Antibody variants against a fish S100-type calcium-binding protein

This site asks a binder to deal with greasy and charged surfaces side by side: leucines, an isoleucine and a valine lie among glutamates, aspartate and lysines, on helices and an adjoining loop. The target is an S100/CaBP-9k-type calcium binding subdomain-containing protein from ray-finned fish, and the binder is an antibody Fv.

Target sequence: MASPGRTELENAIVMLVTEFHDAAKTNTATMQSNEFKSLVSKQLSTLVKESDDQKIVAELMTKMKVKDQENITFGEFWVLVQLLATQVYSEKTEDCKCKLL

Starting design: VH: QVQLVQSGAEVKKPGASVKVSCKAFGYDFVFSRIHWVRQAPGQGLEWVGWINLLLNRTRYAQKFQGRVTMTRDTSISTAYMELSRLRSDDTAVYYCARAPFERPDAMDSWGQGTMVTVSS VL: DIQMTQSPSSVSASVGDRVTIACQASQYISSYLNWYQQRPGKAPQLLIYKASSLQSGVPSRFSGSGSGTDFTLTINSLQPEDFATYYCQQGRSRPRTFGGGTKLEIK

The predicted pose of the binder on its target:
Amino acid sequence: MASPGRTELENAIVMLVTEFHDAAKTNTATMQSNEFKSLVSKQLSTLVKESDDQKIVAELMTKMKVKDQENITFGEFWVLVQLLATQVYSEKTEDCKCKLL
Amino acid sequence: QVQLVQSGAEVKKPGASVKVSCKAFGYDFVFSRIHWVRQAPGQGLEWVGWINLLLNRTRYAQKFQGRVTMTRDTSISTAYMELSRLRSDDTAVYYCARAPFERPDAMDSWGQGTMVTVSS
Amino acid sequence: DIQMTQSPSSVSASVGDRVTIACQASQYISSYLNWYQQRPGKAPQLLIYKASSLQSGVPSRFSGSGSGTDFTLTINSLQPEDFATYYCQQGRSRPRTFGGGTKLEIK
Repeated sequence: MASPGRTELENAIVMLVTEFHDAAKTNTATMQSNEFKSLVSKQLSTLVKESDDQKIVAELMTKMKVKDQENITFGEFWVLVQLLATQVYSEKTEDCKCKLL
Repeated sequence: QVQLVQSGAEVKKPGASVKVSCKAFGYDFVFSRIHWVRQAPGQGLEWVGWINLLLNRTRYAQKFQGRVTMTRDTSISTAYMELSRLRSDDTAVYYCARAPFERPDAMDSWGQGTMVTVSS
Repeated sequence: DIQMTQSPSSVSASVGDRVTIACQASQYISSYLNWYQQRPGKAPQLLIYKASSLQSGVPSRFSGSGSGTDFTLTINSLQPEDFATYYCQQGRSRPRTFGGGTKLEIK
């Protein structure tokens, strides 16, 4: 059931934060690298194929500009969210066959 | 910088399949699309499709739907295009080309091309 | 599909001339238009992206303009190395489509 009093967009934002915090089991403010790998493979597996591949996870952390692999911040995680959302958006807009002006 | 190196020329009979490889150098393989574009002798450029290397999702031009498969192997930074049920009008140079995520439609690095000849 | 009509199909010009190549899309494509140069026997190379942005390493004598459906590639002060075929390509929707090409011959 959706939480009372929040819109679907607001629920999506809360869920992003919640999933980050749920994955950060060792340190409540940051994720360790193994927790990040688990989050991606369990929660992003349809968007990031072969997400348990060590090379892909390492490339993701490099793209996120992770400063300390044992203290991945929500801000660093947000870079990944932005990257994925932008790619999904790009594909959807290119697939649109809508009449244009 | 980005370099794309393709597999060598192929001669095939009608009805066969061909698989062309495209190995990337210069890092950032996963954060791009690889487009495949072909050029028949003396003709212009024709888009075959793309693969999004991060999402492992593909889009093909309608005329190739059902005959083409684009894949990748991230461990060796290589993209592949397989075209099946070849016919003589599939004879062309096949190029792979990279487009960065910031400009996913702009092919800013191209492989050297792979000639595929389909003849009896 | 969005058809790309390119004109002229060929042009002969002298070193130092200004050459203009036109490209027209059958549907609105905003500024999602790219230009490529292909020298004989070579792969295409990106010159211009997003209608008017110059790709890194491309000489400033190349420029692009246009929006919507009508686009232009301009080569100012033509050089001998500019002998090639030029293609426009729309990037708004799939399938990606190319113009028929313009063969530039230097005299």

Every structure and binding effect here comes from a model that predicts complexes and scores their interfaces, not from measurement. Binder residues carry H: (heavy chain) or L: (light chain), target residues have no prefix, and numbering is sequential along each chain. Each variant is built on and compared with the running best, initially the starting design; its edits carry forward only if it ranks higher.

1. What does L:R94->N do in CDR-L3? It is expected to enhance affinity, and becomes the running best. Arginine forms a salt bridge with D95 but sits near the positive K97. Asparagine hydrogen-bonds to D95 and adds a backbone-to-backbone bond with E94, so it plausibly keeps a polar fit without the repulsion.

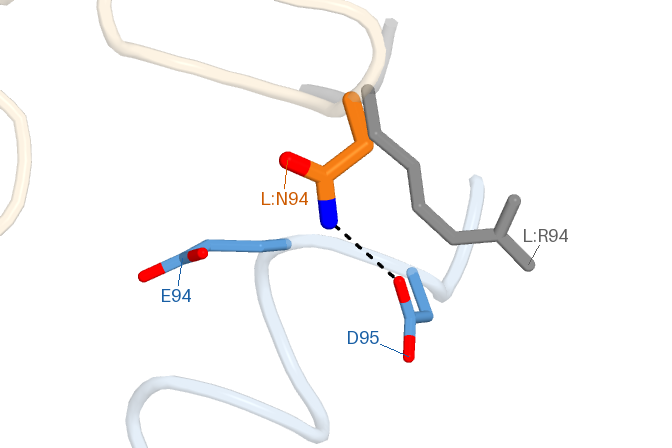
L:R94->N beside E94 and D95, with the old side chain gray, the new one orange and target residues blue. Throughout, dashed lines are the polar contacts of just the one model drawn; only those that persist from model to model count as bonds in the text.

2. How does L:R92->T + L:N94->H fare? It ranks far lower. In CDR-L3, threonine trades glancing contacts around T93 and L100 for packing on K97. Histidine rests against E94 without asparagine's hydrogen bonds, and H:W50 leaves E91. Either edit could be responsible.

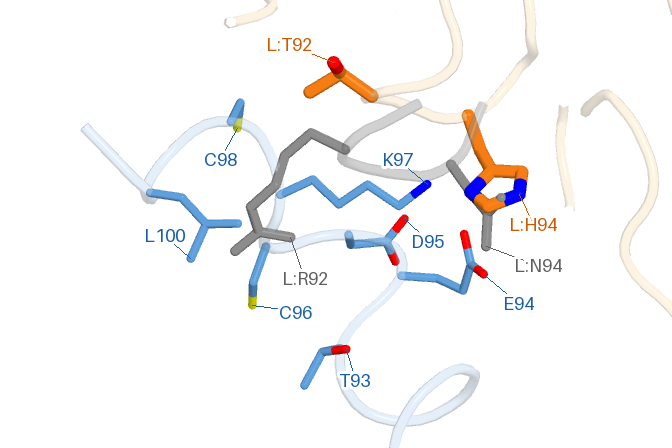
L:R92->T + L:N94->H beside T93, E94, D95, K97 and L100.

3. What follows from H:L55->K + L:N94->D? The predicted effect is strongly negative. The binder adopts another pose: CDR-H2 position H:55 leaves L47 and Q87 for a salt bridge with E19, and L:94 loses E94 and D95. Lysine by a hydrophobic patch and aspartate by acids both seem ill suited to the original site.

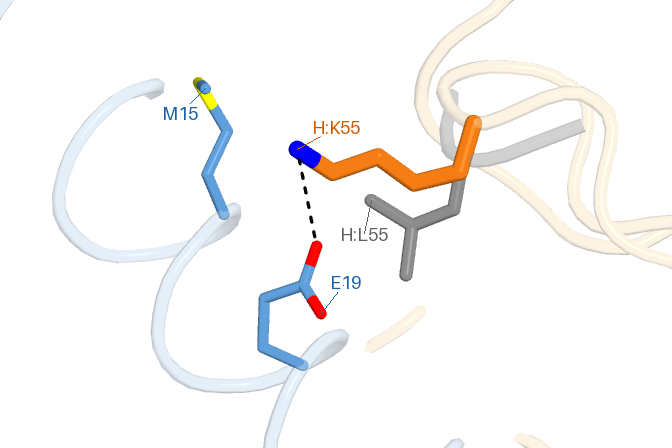
H:L55->K near M15 and E19, with the old binder overlaid on the variant's pose.

4. Does H:V30->E + H:R59->N help? It is a far poorer predicted binder, and the model cannot place it reliably. Beforehand, the CDR-H1 valine lies against E59 and the CDR-H2 arginine pairs with D95. Adding an acid and removing a base probably both oppose this acidic surface.

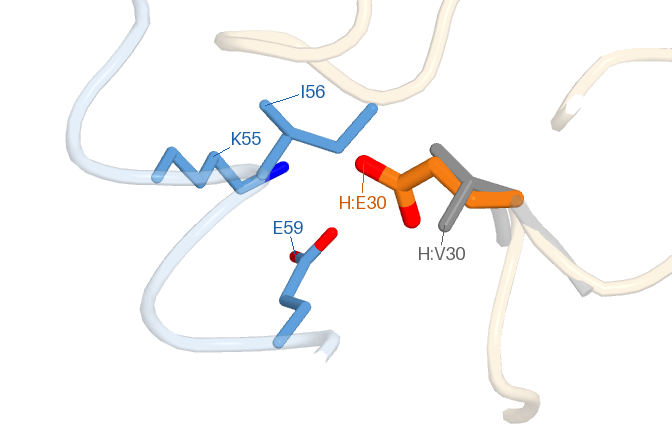
H:V30->E with K55, I56 and E59.

5. Where does H:F101->S + L:N94->Y rank? Far lower, with no trustworthy pose to inspect. The edits replace a CDR-H3 ring that covers L83 and Q87 and the asparagine bonded to E94 and D95, perhaps loosening two separate footholds at once.

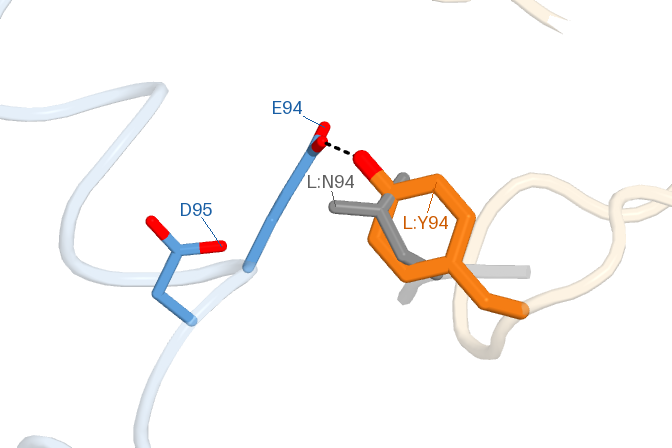
L:N94->Y with E94 and D95.

6. What about H:L53->T + L:N94->R? It is inferior by the score. Neither residue at H:53 in CDR-H2 makes lasting contact, while arginine exchanges asparagine's hydrogen bonds for the D95 salt bridge. This reverses variant 1, making the light-chain edit the likely cause.

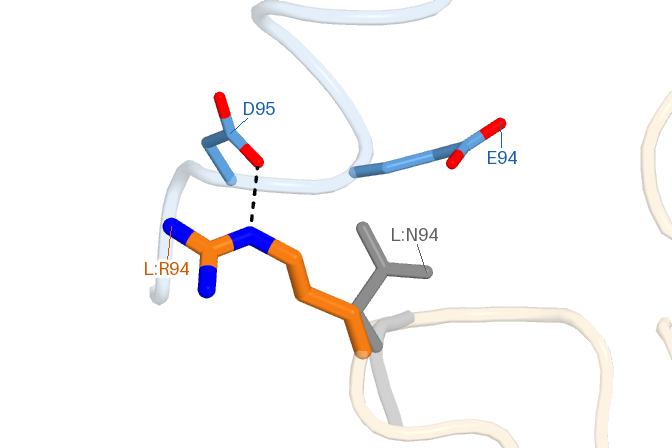
L:N94->R beside E94 and D95.

7. How does H:L53->P + H:D105->H compare? It ranks about level and is not kept. These CDR-H2 and CDR-H3 positions have no stable target contact before or after, which may explain their tolerance, although H:N52 loses its bond to E91.

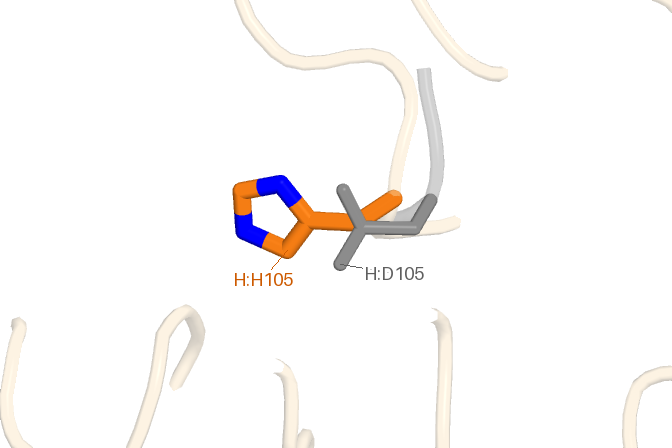
H:D105->H, with no target residue near enough to draw.

8. What does H:F101->S do alone? It is expected to reduce affinity. Phenylalanine lies across L83 and Q87, whereas serine only grazes Q87, and H:L54 also loses L83. A small polar side chain apparently cannot replace the ring's nonpolar surface.

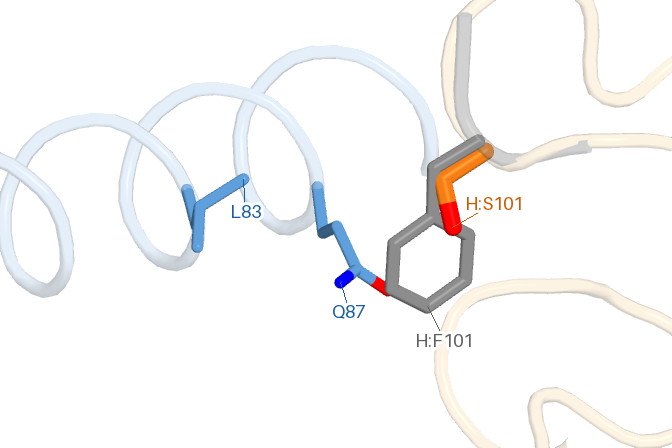
H:F101->S beside L83 and Q87.

9. What comes of H:V30->L + H:N56->L? The predicted effect is positive, and both edits join the running best. The longer H:L30 reaches I56 while keeping E59, and H:L56 in CDR-H2 rests on K49 as asparagine did. H:D28 also gains a salt bridge with K63. These gains seem to outweigh lost contacts with L47 and D53, though neither edit is tested alone.

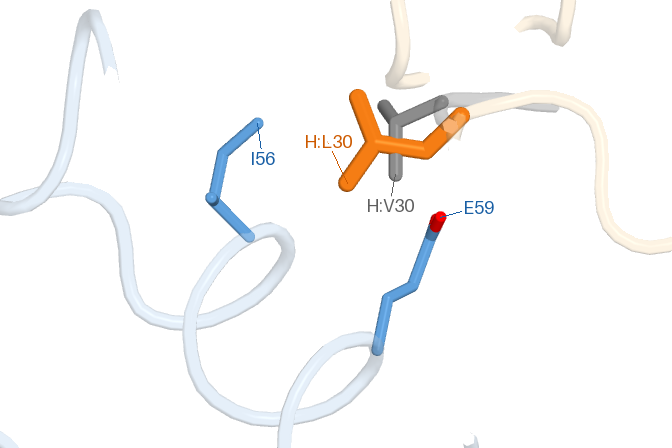
H:V30->L beside I56 and E59.

10. How does H:L55->F + H:R57->T fare in CDR-H2? It ranks higher and becomes the running best. Leucine by now packs only on Q87; phenylalanine spans L47, L84, Q87 and V88, and its backbone bonds to K49. Threonine replaces the salt bridge to E91 with a hydrogen bond. Fuller coverage of the hydrophobic patch is a plausible reason, but the credit belongs to the pair.

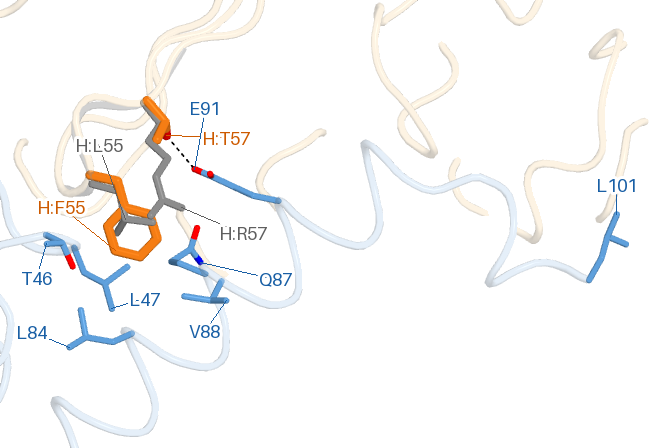
H:L55->F + H:R57->T among L47, L84, Q87, V88 and E91.

11. Does H:F101->R + H:E102->K suit CDR-H3? It is a poorer predicted binder. Arginine still lies along L83 and Q87 but brings positive charge near K63, and H:102 loses its faint contact with that lysine. Repulsion from K63 may contribute.

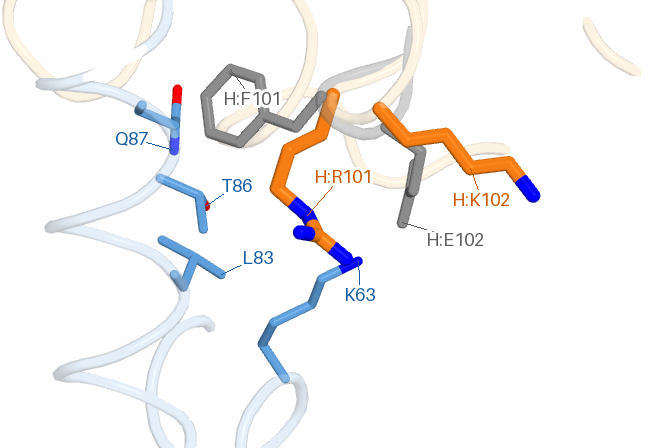
H:F101->R + H:E102->K near K63, L83 and Q87.

12. What is the effect of H:N52->L + H:T57->Y? It is expected to reduce affinity sharply. Both original CDR-H2 residues hydrogen-bond to E91. Leucine merely brushes Q87, tyrosine touches E91 without bonding, and H:W50 loses its packing there. The carboxylate is probably left short of polar partners.

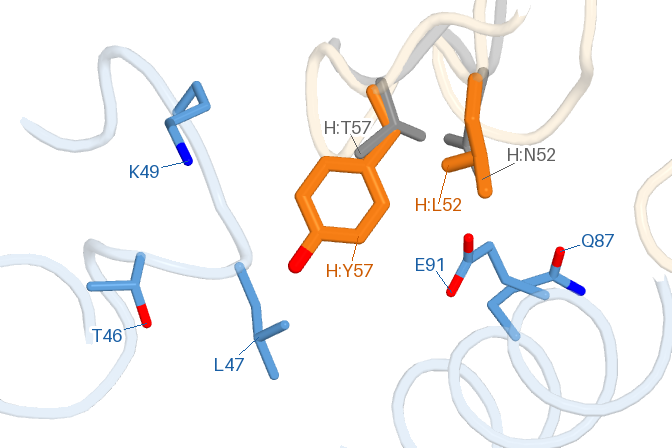
H:N52->L + H:T57->Y near L47, K49, Q87 and E91.

13. Where does H:F55->L + L:N94->S rank? It ranks lower. Leucine keeps L47 and Q87 but gives up L84 and V88, while serine scarcely reaches E94 and lacks asparagine's hydrogen bonds. Either loss could account for the drop.

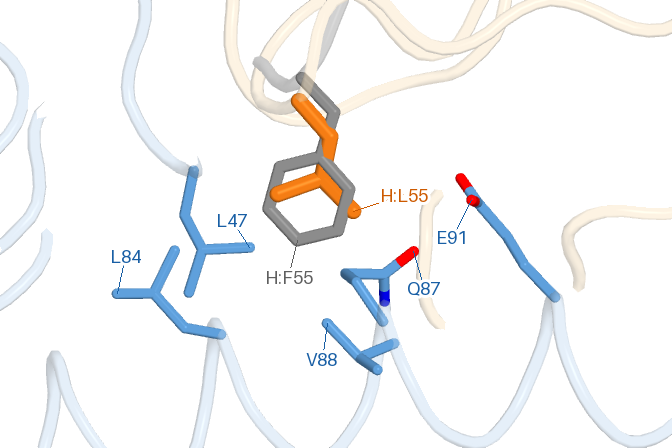
H:F55->L among L47, L84, Q87 and V88.

14. What does H:F101->T + L:Y28->L bring? The predicted effect is negative. Threonine stays against Q87 but loses L83 and the backbone bond to Q87. The CDR-L1 edit removes only a marginal touch on L100, so the missing H:101 ring is the likelier cause, in line with variant 8.

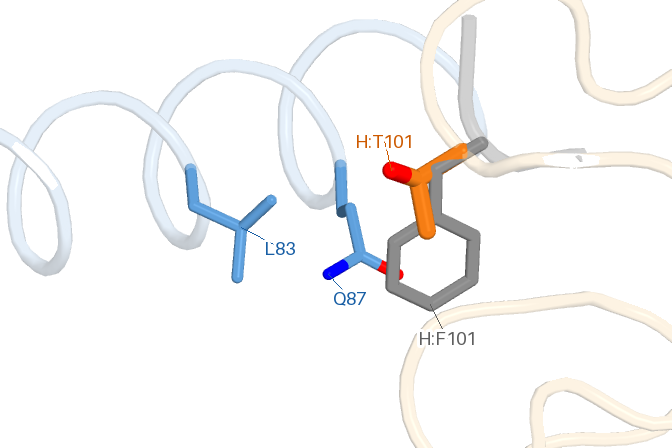
H:F101->T beside L83 and Q87.

15. How does H:F31->L + H:F101->W compare? It is inferior by the score. In CDR-H1, leucine retains L60 and K63 but not E59 or L83. Tryptophan adds L84 yet loses the backbone bond to Q87. New backbone bonds form elsewhere, so the contacts do not clearly explain the result.

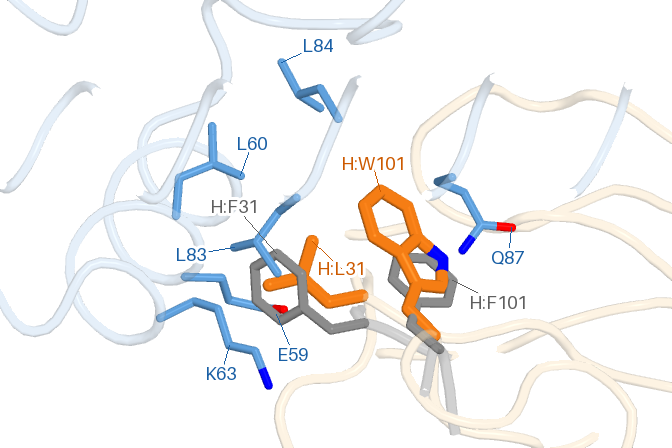
H:F31->L + H:F101->W among E59, L60, K63, L83, L84 and Q87.

16. What happens with H:T57->S? Predicted affinity is essentially unchanged, and threonine stays. Serine keeps the hydrogen bond to E91 without the packing, suggesting that threonine's methyl group adds little.

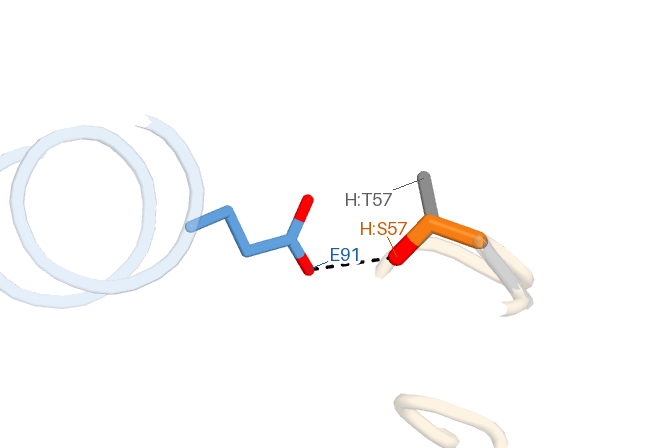
H:T57->S beside E91.

17. What about H:T57->R + L:N94->R? It ranks lower. The arginines replace hydrogen bonds with salt bridges to E91 and D95, and H:F55 loses its backbone bond to K49. Variant 1 already disfavors arginine at L:94, so the share of H:57 remains uncertain.

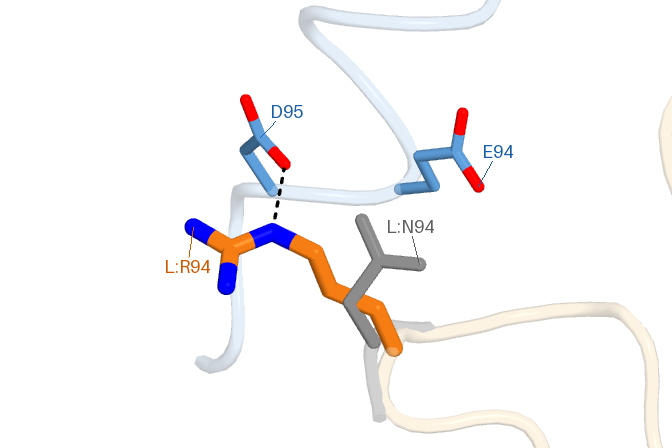
L:N94->R with E94 and D95.

The overall best is variant 10, a far better predicted binder than the start, with a confidently modelled interface. It carries H:V30->L + H:L55->F + H:N56->L + H:R57->T + L:R94->N.

Final design: VH: QVQLVQSGAEVKKPGASVKVSCKAFGYDFLFSRIHWVRQAPGQGLEWVGWINLLFLTTRYAQKFQGRVTMTRDTSISTAYMELSRLRSDDTAVYYCARAPFERPDAMDSWGQGTMVTVSS VL: DIQMTQSPSSVSASVGDRVTIACQASQYISSYLNWYQQRPGKAPQLLIYKASSLQSGVPSRFSGSGSGTDFTLTINSLQPEDFATYYCQQGRSNPRTFGGGTKLEIK

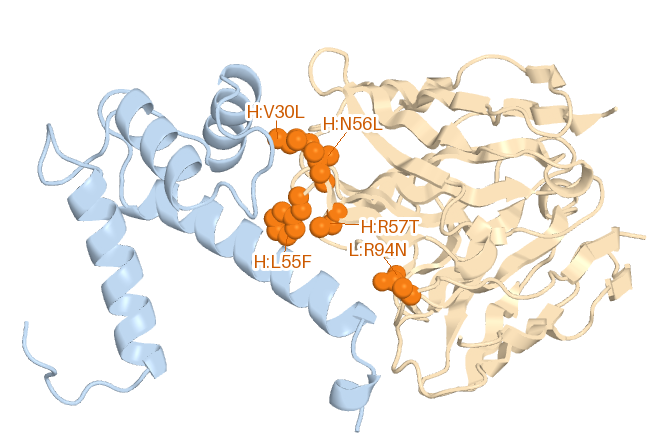
The whole final complex, with the target pale blue, the binder pale orange and side chains that differ from the start as orange spheres.

The predictions favor aromatic rings over this target's hydrophobic surface: H:F31 on L60 and L83, H:F101 on L83 and Q87, and H:F55 across L47, L84 and V88. Of these, only H:F101 is tested alone. Leucines at H:30 and H:56, favored as a pair, lie against I56 and K49.

Along the acidic stretch, the predictions favor compact, neutral hydrogen bonders: asparagine at H:52 and threonine or serine at H:57 for E91, and asparagine at L:94 for E94 and D95. Salt bridges complete the modelled interface, from H:R33 and L:R96 to E94, H:R59 to D95, framework H:R72 to E50 and H:D28 to K63, though most are never varied.

The clearest things to avoid are a small polar residue at H:101 and arginine at L:94, despite its salt bridge. Combined edits also argue against lysine at H:55, acids facing E59 or D95, positive charge near K63, and stripping E91 of its hydrogen bonds.